The target is an ASCH domain-containing protein from Actinomycetes.

Target sequence: MTERRINIRKPYFDLIKNGVKTVEVRVGYPGMRKIAAGQVLVFRSGDESCRTEVVKVVEYPSFEAMADAEDIAAIGGDMGRGELLAACRDIYPPEKEALGVLAIHLRRPTT

Starting binder sequence: LEEVKAQLLQIYEDYKVELAALSSKAARKALTREFIDRMEQVIAENGLEGNEDIVDYFEELEENMFILAADPNNQ

This is the structural model for those sequences.
Amino acid sequence: MTERRINIRKPYFDLIKNGVKTVEVRVGYPGMRKIAAGQVLVFRSGDESCRTEVVKVVEYPSFEAMADAEDIAAIGGDMGRGELLAACRDIYPPEKEALGVLAIHLRRPTT
Amino acid sequence: LEEVKAQLLQIYEDYKVELAALSSKAARKALTREFIDRMEQVIAENGLEGNEDIVDYFEELEENMFILAADPNNQ
């Protein structure tokens, strides 16, 4: 089984680890588009890691379209819609949003 | 091709050191663009713009750089 390592900021890593965050948002780089249902993603923050499995990937034309369709709490916990959009746009320049927005739905493996 | 990946990784490691010294969002984003340009130049100098493995590796580093530049706790 091929695992894929994904770097993530500590606050969002903690949300994945505690089960609140079940949707990861990325932009549509060709390599990111290879992620598909059933793949194992290992999120990393510093020396910590958290193993997840992809349930599905949903593509949107923009962060706004994604925020309208997805459960915002599942992405950012207690973040509001405006705060979530600002966070996404603070990371990614507009030209990267144009690649497409990927909502990667995750579950923790059964253990 | 491992030599080019090692060169890109060295540019990325150097970027992280210089980024940590910057607190201004504008300065951090300017540094990010400068180092991305350096990586693109390395790829172009080696004729590897069409090499999927190198391009995928570069894009992973680029995304990590955007994430780091936006992180308020990155000194």
């Amino acid at each position: 089984m091929t695992e894929r390592r994904i770097n993530i900021r500590k606050p969002y890593f903690d949300l994945i680890k505690n089960g609140v965050k079940t949707v990861e948002v990325r932009v549509g780089y060709p390599g990111m588009r290879k992620i598909a249902a059933g793949q194992v993603l290992v999120f990393r923050s510093g020396d910590e890691s958290c193993r997840t499995e992809v349930v599905k990937v949903v593509e949107y034309p923009s962060f706004e379209a994604m925020a309208d369709a997805e459960d915002i709490a599942a992405i950012g916990g207690d973040m509001g819609r405006g705060e979530l959009l600002a966070a996404c746009r603070d990371i990614y320049p507009p030209e990267k949003e144009a690649l497409g927005v990927l909502a990667i739905h995750l579950r923790r493996p059964t253990t | 091709l491992e030599e080019v990946k090692a060169q890109l990784l060295q540019i990325y490691e150097d970027y992280k050191v210089e980024l940590a010294a910057l607190s201004s969002k504008a300065a951090r984003k300017a540094l990010t663009r400068e180092f991305i340009d350096r990586m693109e130049q390395v790829i172009a100098e080696n004729g590897l713009e069409g090499n999927e493995d190198i391009v995928d590796y570069f894009e992973e580093l680029e995304e990590n750089m955007f994430i780091l530049a936006a992180d308020p706790n990155n000194q």

Every structure and binding outcome here comes from computation, and none has been measured.

What does E59->H, in the binder's third helix, do? The mutant is predicted to bind better and becomes the current lead. Glutamate rests against target Y29 alone, while histidine also reaches P30, so a flat ring probably suits these two cyclic side chains. The salt bridge from binder R33 to target E95 drops out.

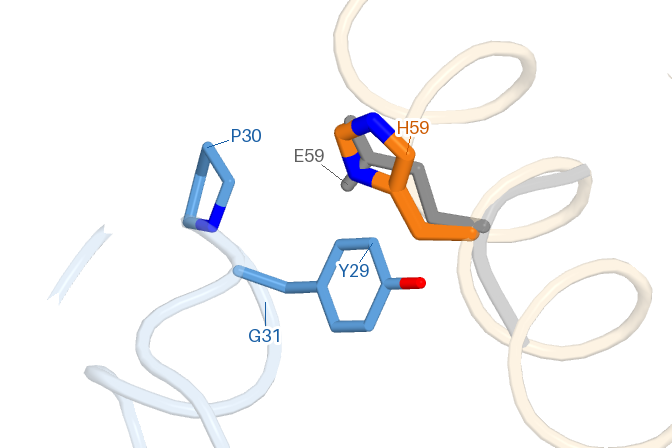
E59->H, with the old side chain in gray, the new one in orange and target Y29, P30 and G31 in blue. Only one of the repeated predictions is pictured each time, with dashes for its possible hydrogen bonds; the description keeps to bonds found in a majority of the models.

How does K29->R + T32->A + A70->I fare? It is predicted to bind far worse than the current lead. In helix 2, R29 gains a salt bridge and a backbone hydrogen bond to target D90, and position 32 stays off the target. Position 70 meets target D90 and I91 either way. These contacts do not explain the drop.

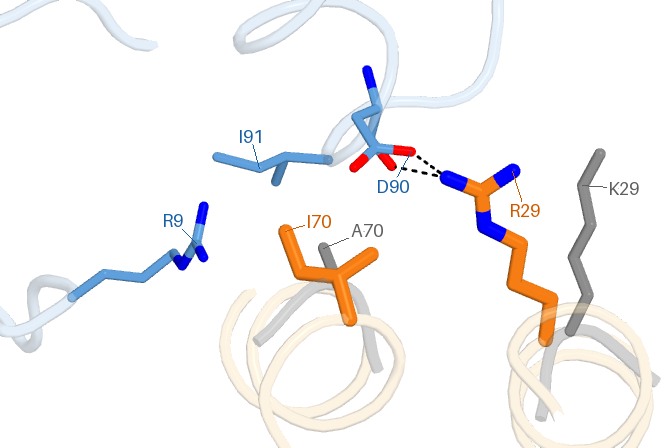
A70->I and K29->R near target R9, D90 and I91.

What about K25->I + F66->W + I67->V? This is expected to reduce affinity sharply, and no reliable bound arrangement emerges. In the current lead, F66 nestles against target I91, P93 and K96, I67 lies against R9, and K25 grazes D90. Tryptophan may be too bulky, but its effect is not isolated.

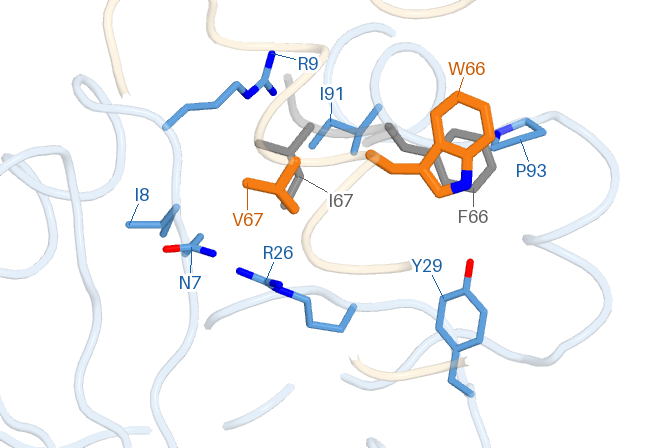
F66->W and I67->V with target residues including R9, Y29, I91 and P93.

What follows from E2->R + E3->Y + A27->E + A70->I? The mutant is predicted to bind more tightly, and all four swaps pass into the current lead. Only position 70, late in helix 3, touches the target, and isoleucine may cover D90 and I91 more fully than alanine. Elsewhere, binder K25 settles against target D90, and binder N74 gains hydrogen bonds to the target backbone at I8 and K10. No single swap can take the credit.

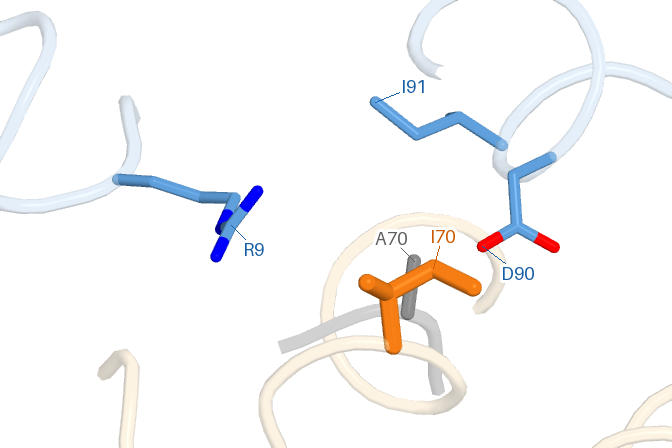
A70->I beside target R9, D90 and I91.

What if Y3->E + H59->E + I70->A restores three starting residues? The change is predicted to be deleterious. Position 59 loses target P30, position 70 offers D90 and I91 a smaller side chain, and binder N74 loses its hydrogen bonds to the target backbone. Looser packing is a plausible cause.

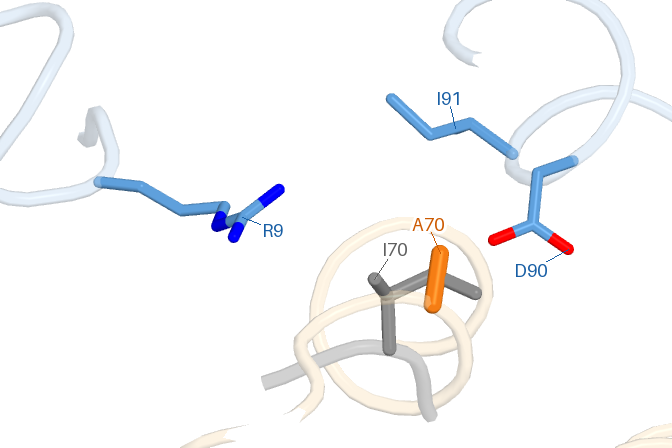
I70->A beside target R9, D90 and I91.

How does K25->N + E52->Y + H59->M + N74->M compare? It is predicted to bind far more weakly and cannot be placed on the target with confidence. The swaps remove the charges that pair with target D90 and K34, the ring against Y29 and P30, and the amide beside I8 and K10. Any of these losses could matter.

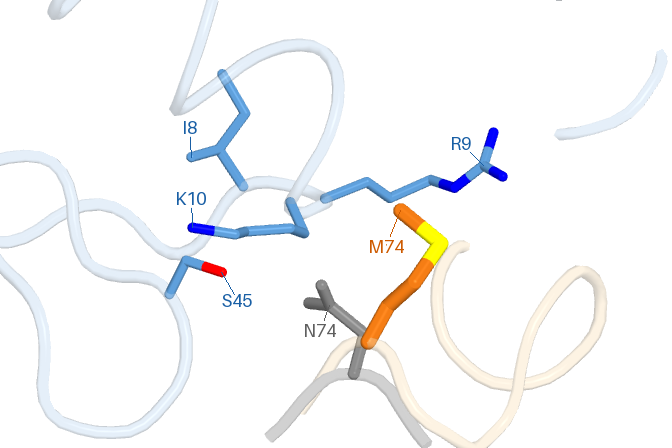
N74->M, overlaid on the current lead's pose, near target I8, R9, K10 and S45.

What happens with K29->L + E52->I + F66->A? The trio is predicted to diminish binding greatly, leaving the binder's position uncertain. Hydrocarbon side chains cannot replace the salt bridges to target D90 and K34, and alanine is probably too small to span I91, P93 and K96.

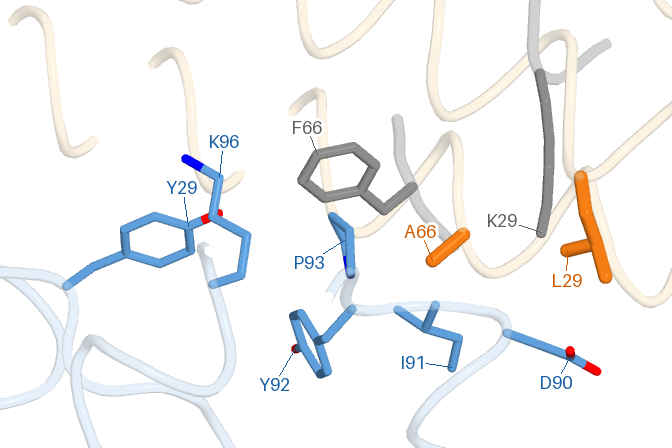
F66->A and K29->L with target residues including D90, I91, P93 and K96.

And E52->Q + D71->L + N74->S + Q75->F, mostly in the binder's tail? Far worse binding is predicted. Q52 only brushes target K34, and L71 still lies against target R9 but cannot pair with its charge. S74 gives up the target backbone hydrogen bonds, while F75 finds no lasting partner. The lost polar contacts probably add up.

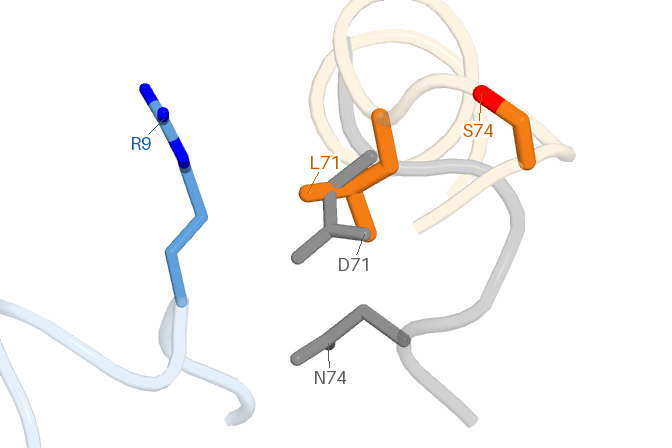
N74->S and D71->L beside target R9, with the old binder overlaid on the new pose.

What does E18->K, in helix 1, do? It is predicted to be neutral, so the current lead stays. Binder R33 regains its salt bridge to target E95, but neither side chain at 18 holds a target contact, which may be why the charge reversal is tolerated.

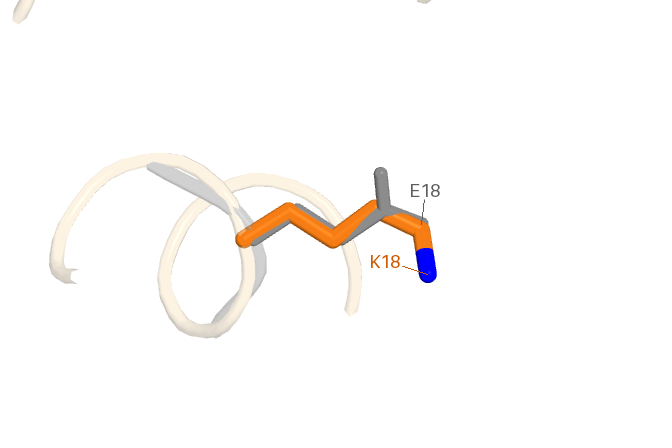
E18->K, with no target residue near enough to draw.

How does E52->Y + E62->V + F66->L + I67->E turn out? It is predicted to bind much more weakly, and it docks differently. Y52 trades the salt bridge with target K34 for packing against R4, G31, M32 and I35 and a backbone hydrogen bond to R5. V62 leaves target Y29 and K96, L66 leaves P93 and K96, and E67 pairs with R9. The new contacts apparently do not make up for the old.

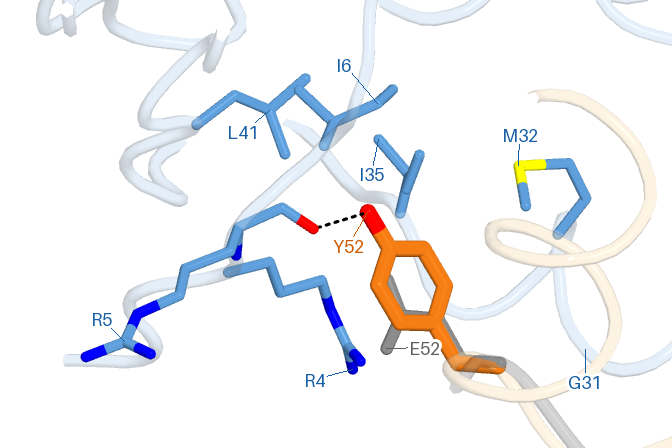
E52->Y near target R4, R5, G31, M32 and I35, with the old binder overlaid on the new pose.

What about A69->V, in helix 3? This swap is expected to reduce affinity. Neither residue keeps contact with the target, yet binder K25 loses its packing against target D90, and binder K29 its hydrogen bond to that residue's backbone. Branched valine, less suited to helices than alanine, may shift how the binder's helices sit.

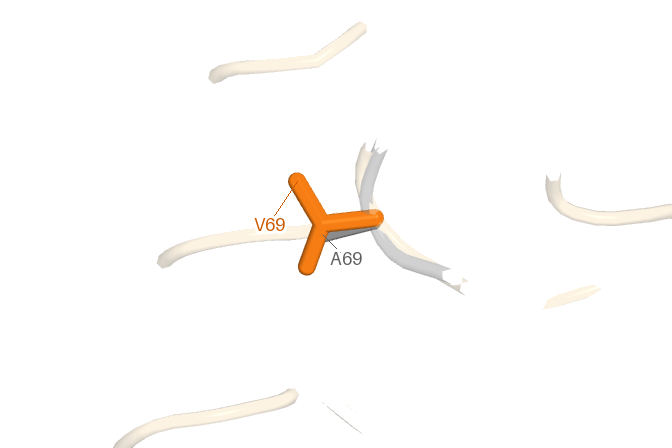
A69->V, with no target residue close enough to show.

What comes of E52->R + D56->N + F66->D + N74->S? The set is predicted to be strongly deleterious, with no dependable bound structure. Both acidic partners of target K34 disappear, one replaced by a like charge that may repel it. Aspartate at 66 also seems ill suited to the nonpolar side chains of target I91 and P93.

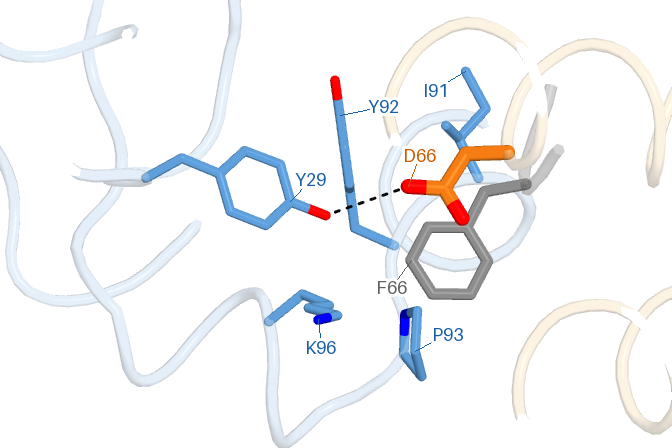
F66->D among target Y29, I91, Y92, P93 and K96.

How does E52->K + H59->I + E63->Y + F66->K fare? The mutant is predicted to bind far worse, and its placement is unresolved. In the current lead, E63 pairs with target R26, hydrogen-bonds to Y92 and lies against Y29. Tyrosine cannot supply that charge, though losing the acid at 52 and the rings at 59 and 66 could matter as much.

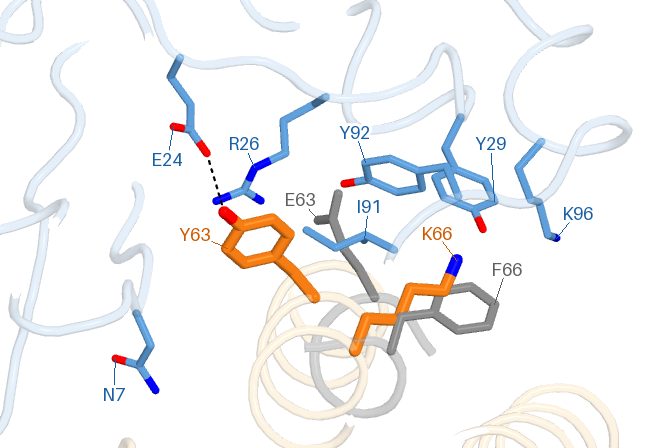
E63->Y and F66->K with target residues including R26, Y29, I91 and Y92.

What if E52->W + D56->H + E62->V + E63->I replaces four acids along helix 3? This is expected to reduce affinity greatly, and no convincing complex is found. The acids pair with target K34, K96 and R26, so removing them probably undoes the charge match along this face.

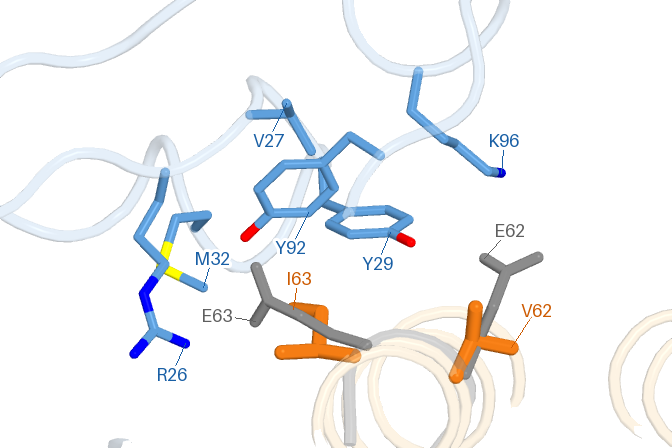
E63->I and E62->V, overlaid on the current lead's pose, near target R26, Y29, Y92 and K96.

What does K25->N do alone? Predicted binding is about the same, and the swap is not kept. Asparagine loses the packing and salt bridge with target D90, while binder I70 picks up target R9. This lysine therefore seems dispensable, perhaps because binder K29 also pairs with D90.

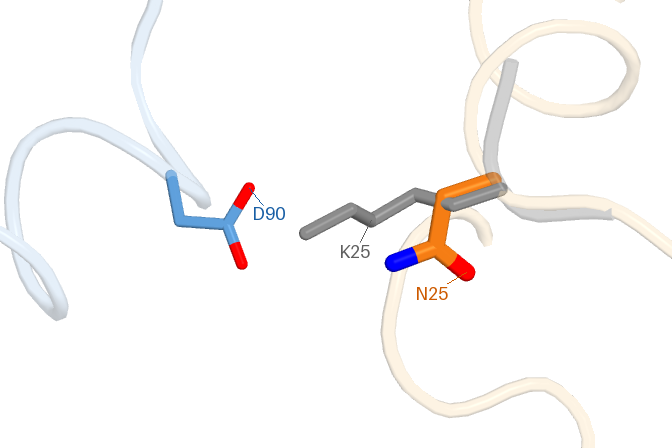
K25->N beside target D90.

What happens with R2->H + I54->V + N74->Y? The combination is predicted to boost binding and becomes the current lead. Positions 2 and 54 stay off the target. In the tail, Y74 exchanges hydrogen bonds to the target backbone for packing along N7, I8 and R9, while binder N64 loses its hydrogen bond to N7. The broad ring may outweigh the lost bonds, though it is not tested alone.

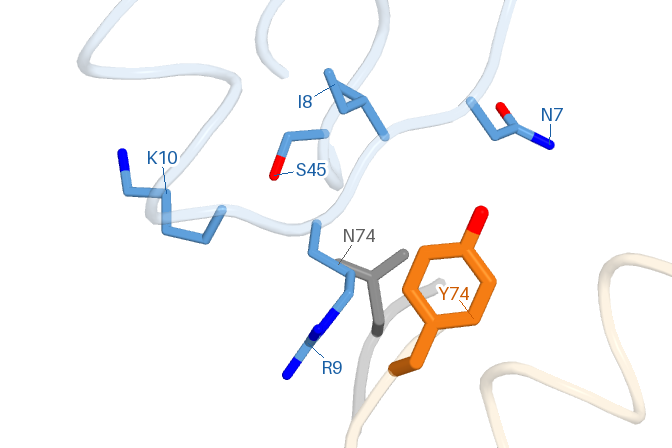
N74->Y with target N7, I8, R9, K10 and S45.

How does E18->K + H59->E + I67->A compare? It is predicted to bind far more weakly. A67 no longer reaches target R9, and binder D71 stops packing there too, whereas E59 still meets target Y29 and P30. Since E18->K alone is predicted to be neutral in an earlier lead, the other two swaps are likelier causes.

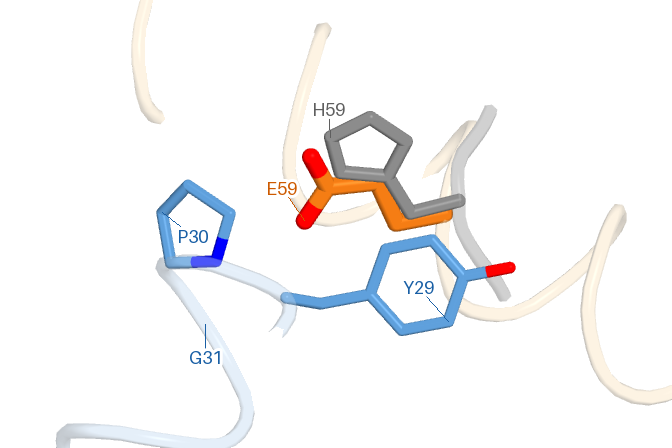
H59->E beside target Y29, P30 and G31.

And K29->E + H59->L + F66->L? This mutant is predicted to diminish binding severely. E29 loses both bonds to target D90 and may be repelled by it. L59 misses target P30, L66 only skims Y29, I91 and K96, and binder E62 lets go of Y29. Leucine seems a poor stand-in for these rings, although the effects cannot be separated.

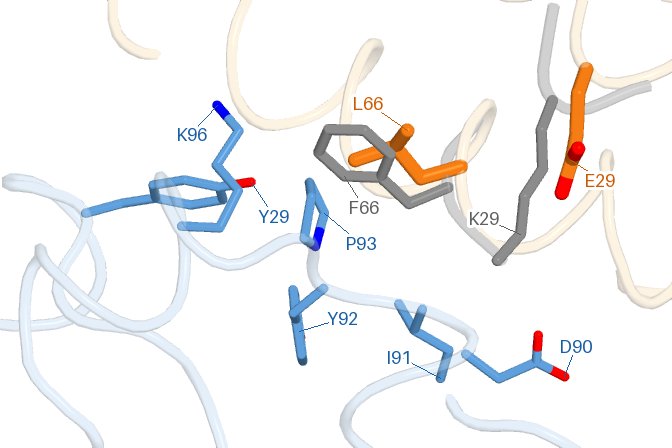
F66->L and K29->E with target residues including Y29, D90, I91 and K96.

What follows from K25->N + R33->Y + D56->T? The mutant is predicted to bind worse. Salt bridges to target D90, E95 and K34 go, and Y33 makes only glancing contact with P93 and E95. Given the earlier result for K25->N, the swaps at 33 and 56 probably carry the cost.

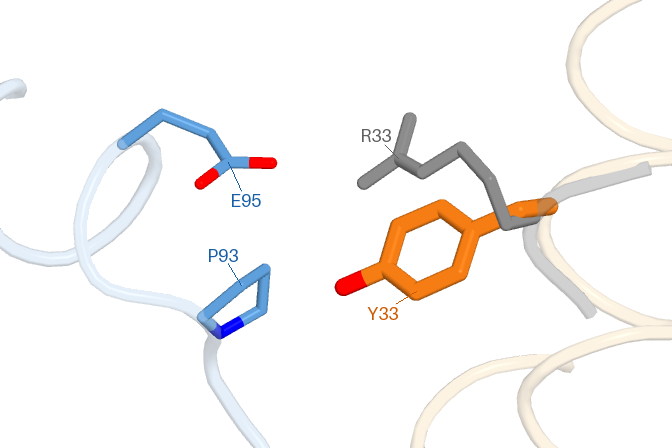
R33->Y beside target P93 and E95.

The best design overall is the current lead, which differs from the start by E2->H + E3->Y + A27->E + I54->V + E59->H + A70->I + N74->Y. It is predicted to bind far better than the starting binder, and its interface is modelled with confidence.

Final binder sequence: LHYVKAQLLQIYEDYKVELAALSSKAERKALTREFIDRMEQVIAENGLEGNEDVVDYFHELEENMFILAIDPNYQ

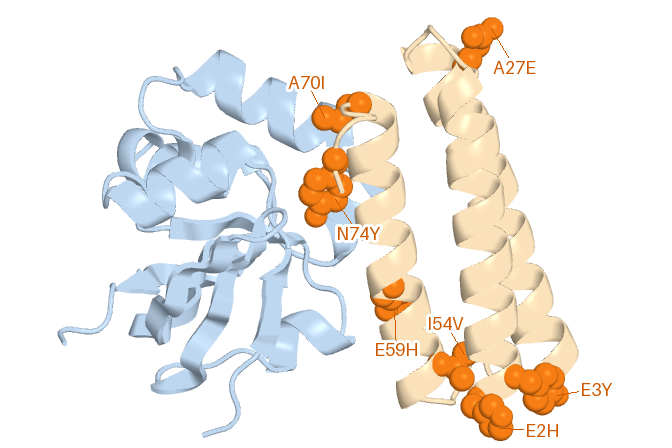
The final complex, with the target in pale blue, the binder in pale orange and side chains that differ from the start as orange spheres.

Against this target, the predictions favor a binder whose third helix combines close packing with acidic side chains. The preferred packing residues are histidine at 59 against target Y29 and P30, phenylalanine at 66 against I91, P93 and K96, isoleucines at 67 and 70 against R9 and I91 respectively, and a tail tyrosine at 74 along N7 to R9. Only the histidine's predicted benefit is isolated by a single swap.

Around these, the predictions favor matched charges: binder E52 and D56 with target K34, E62 with K96, E63 with R26, and D71 with R9. On helix 2, binder K29 and R33 meet target D90 and E95, while binder K25 appears optional. The predictions argue against stripping or reversing several paired charges, placing valine at 69, or replacing F66. Every mutant lacking that phenylalanine is predicted to bind far worse, though each also carries other swaps.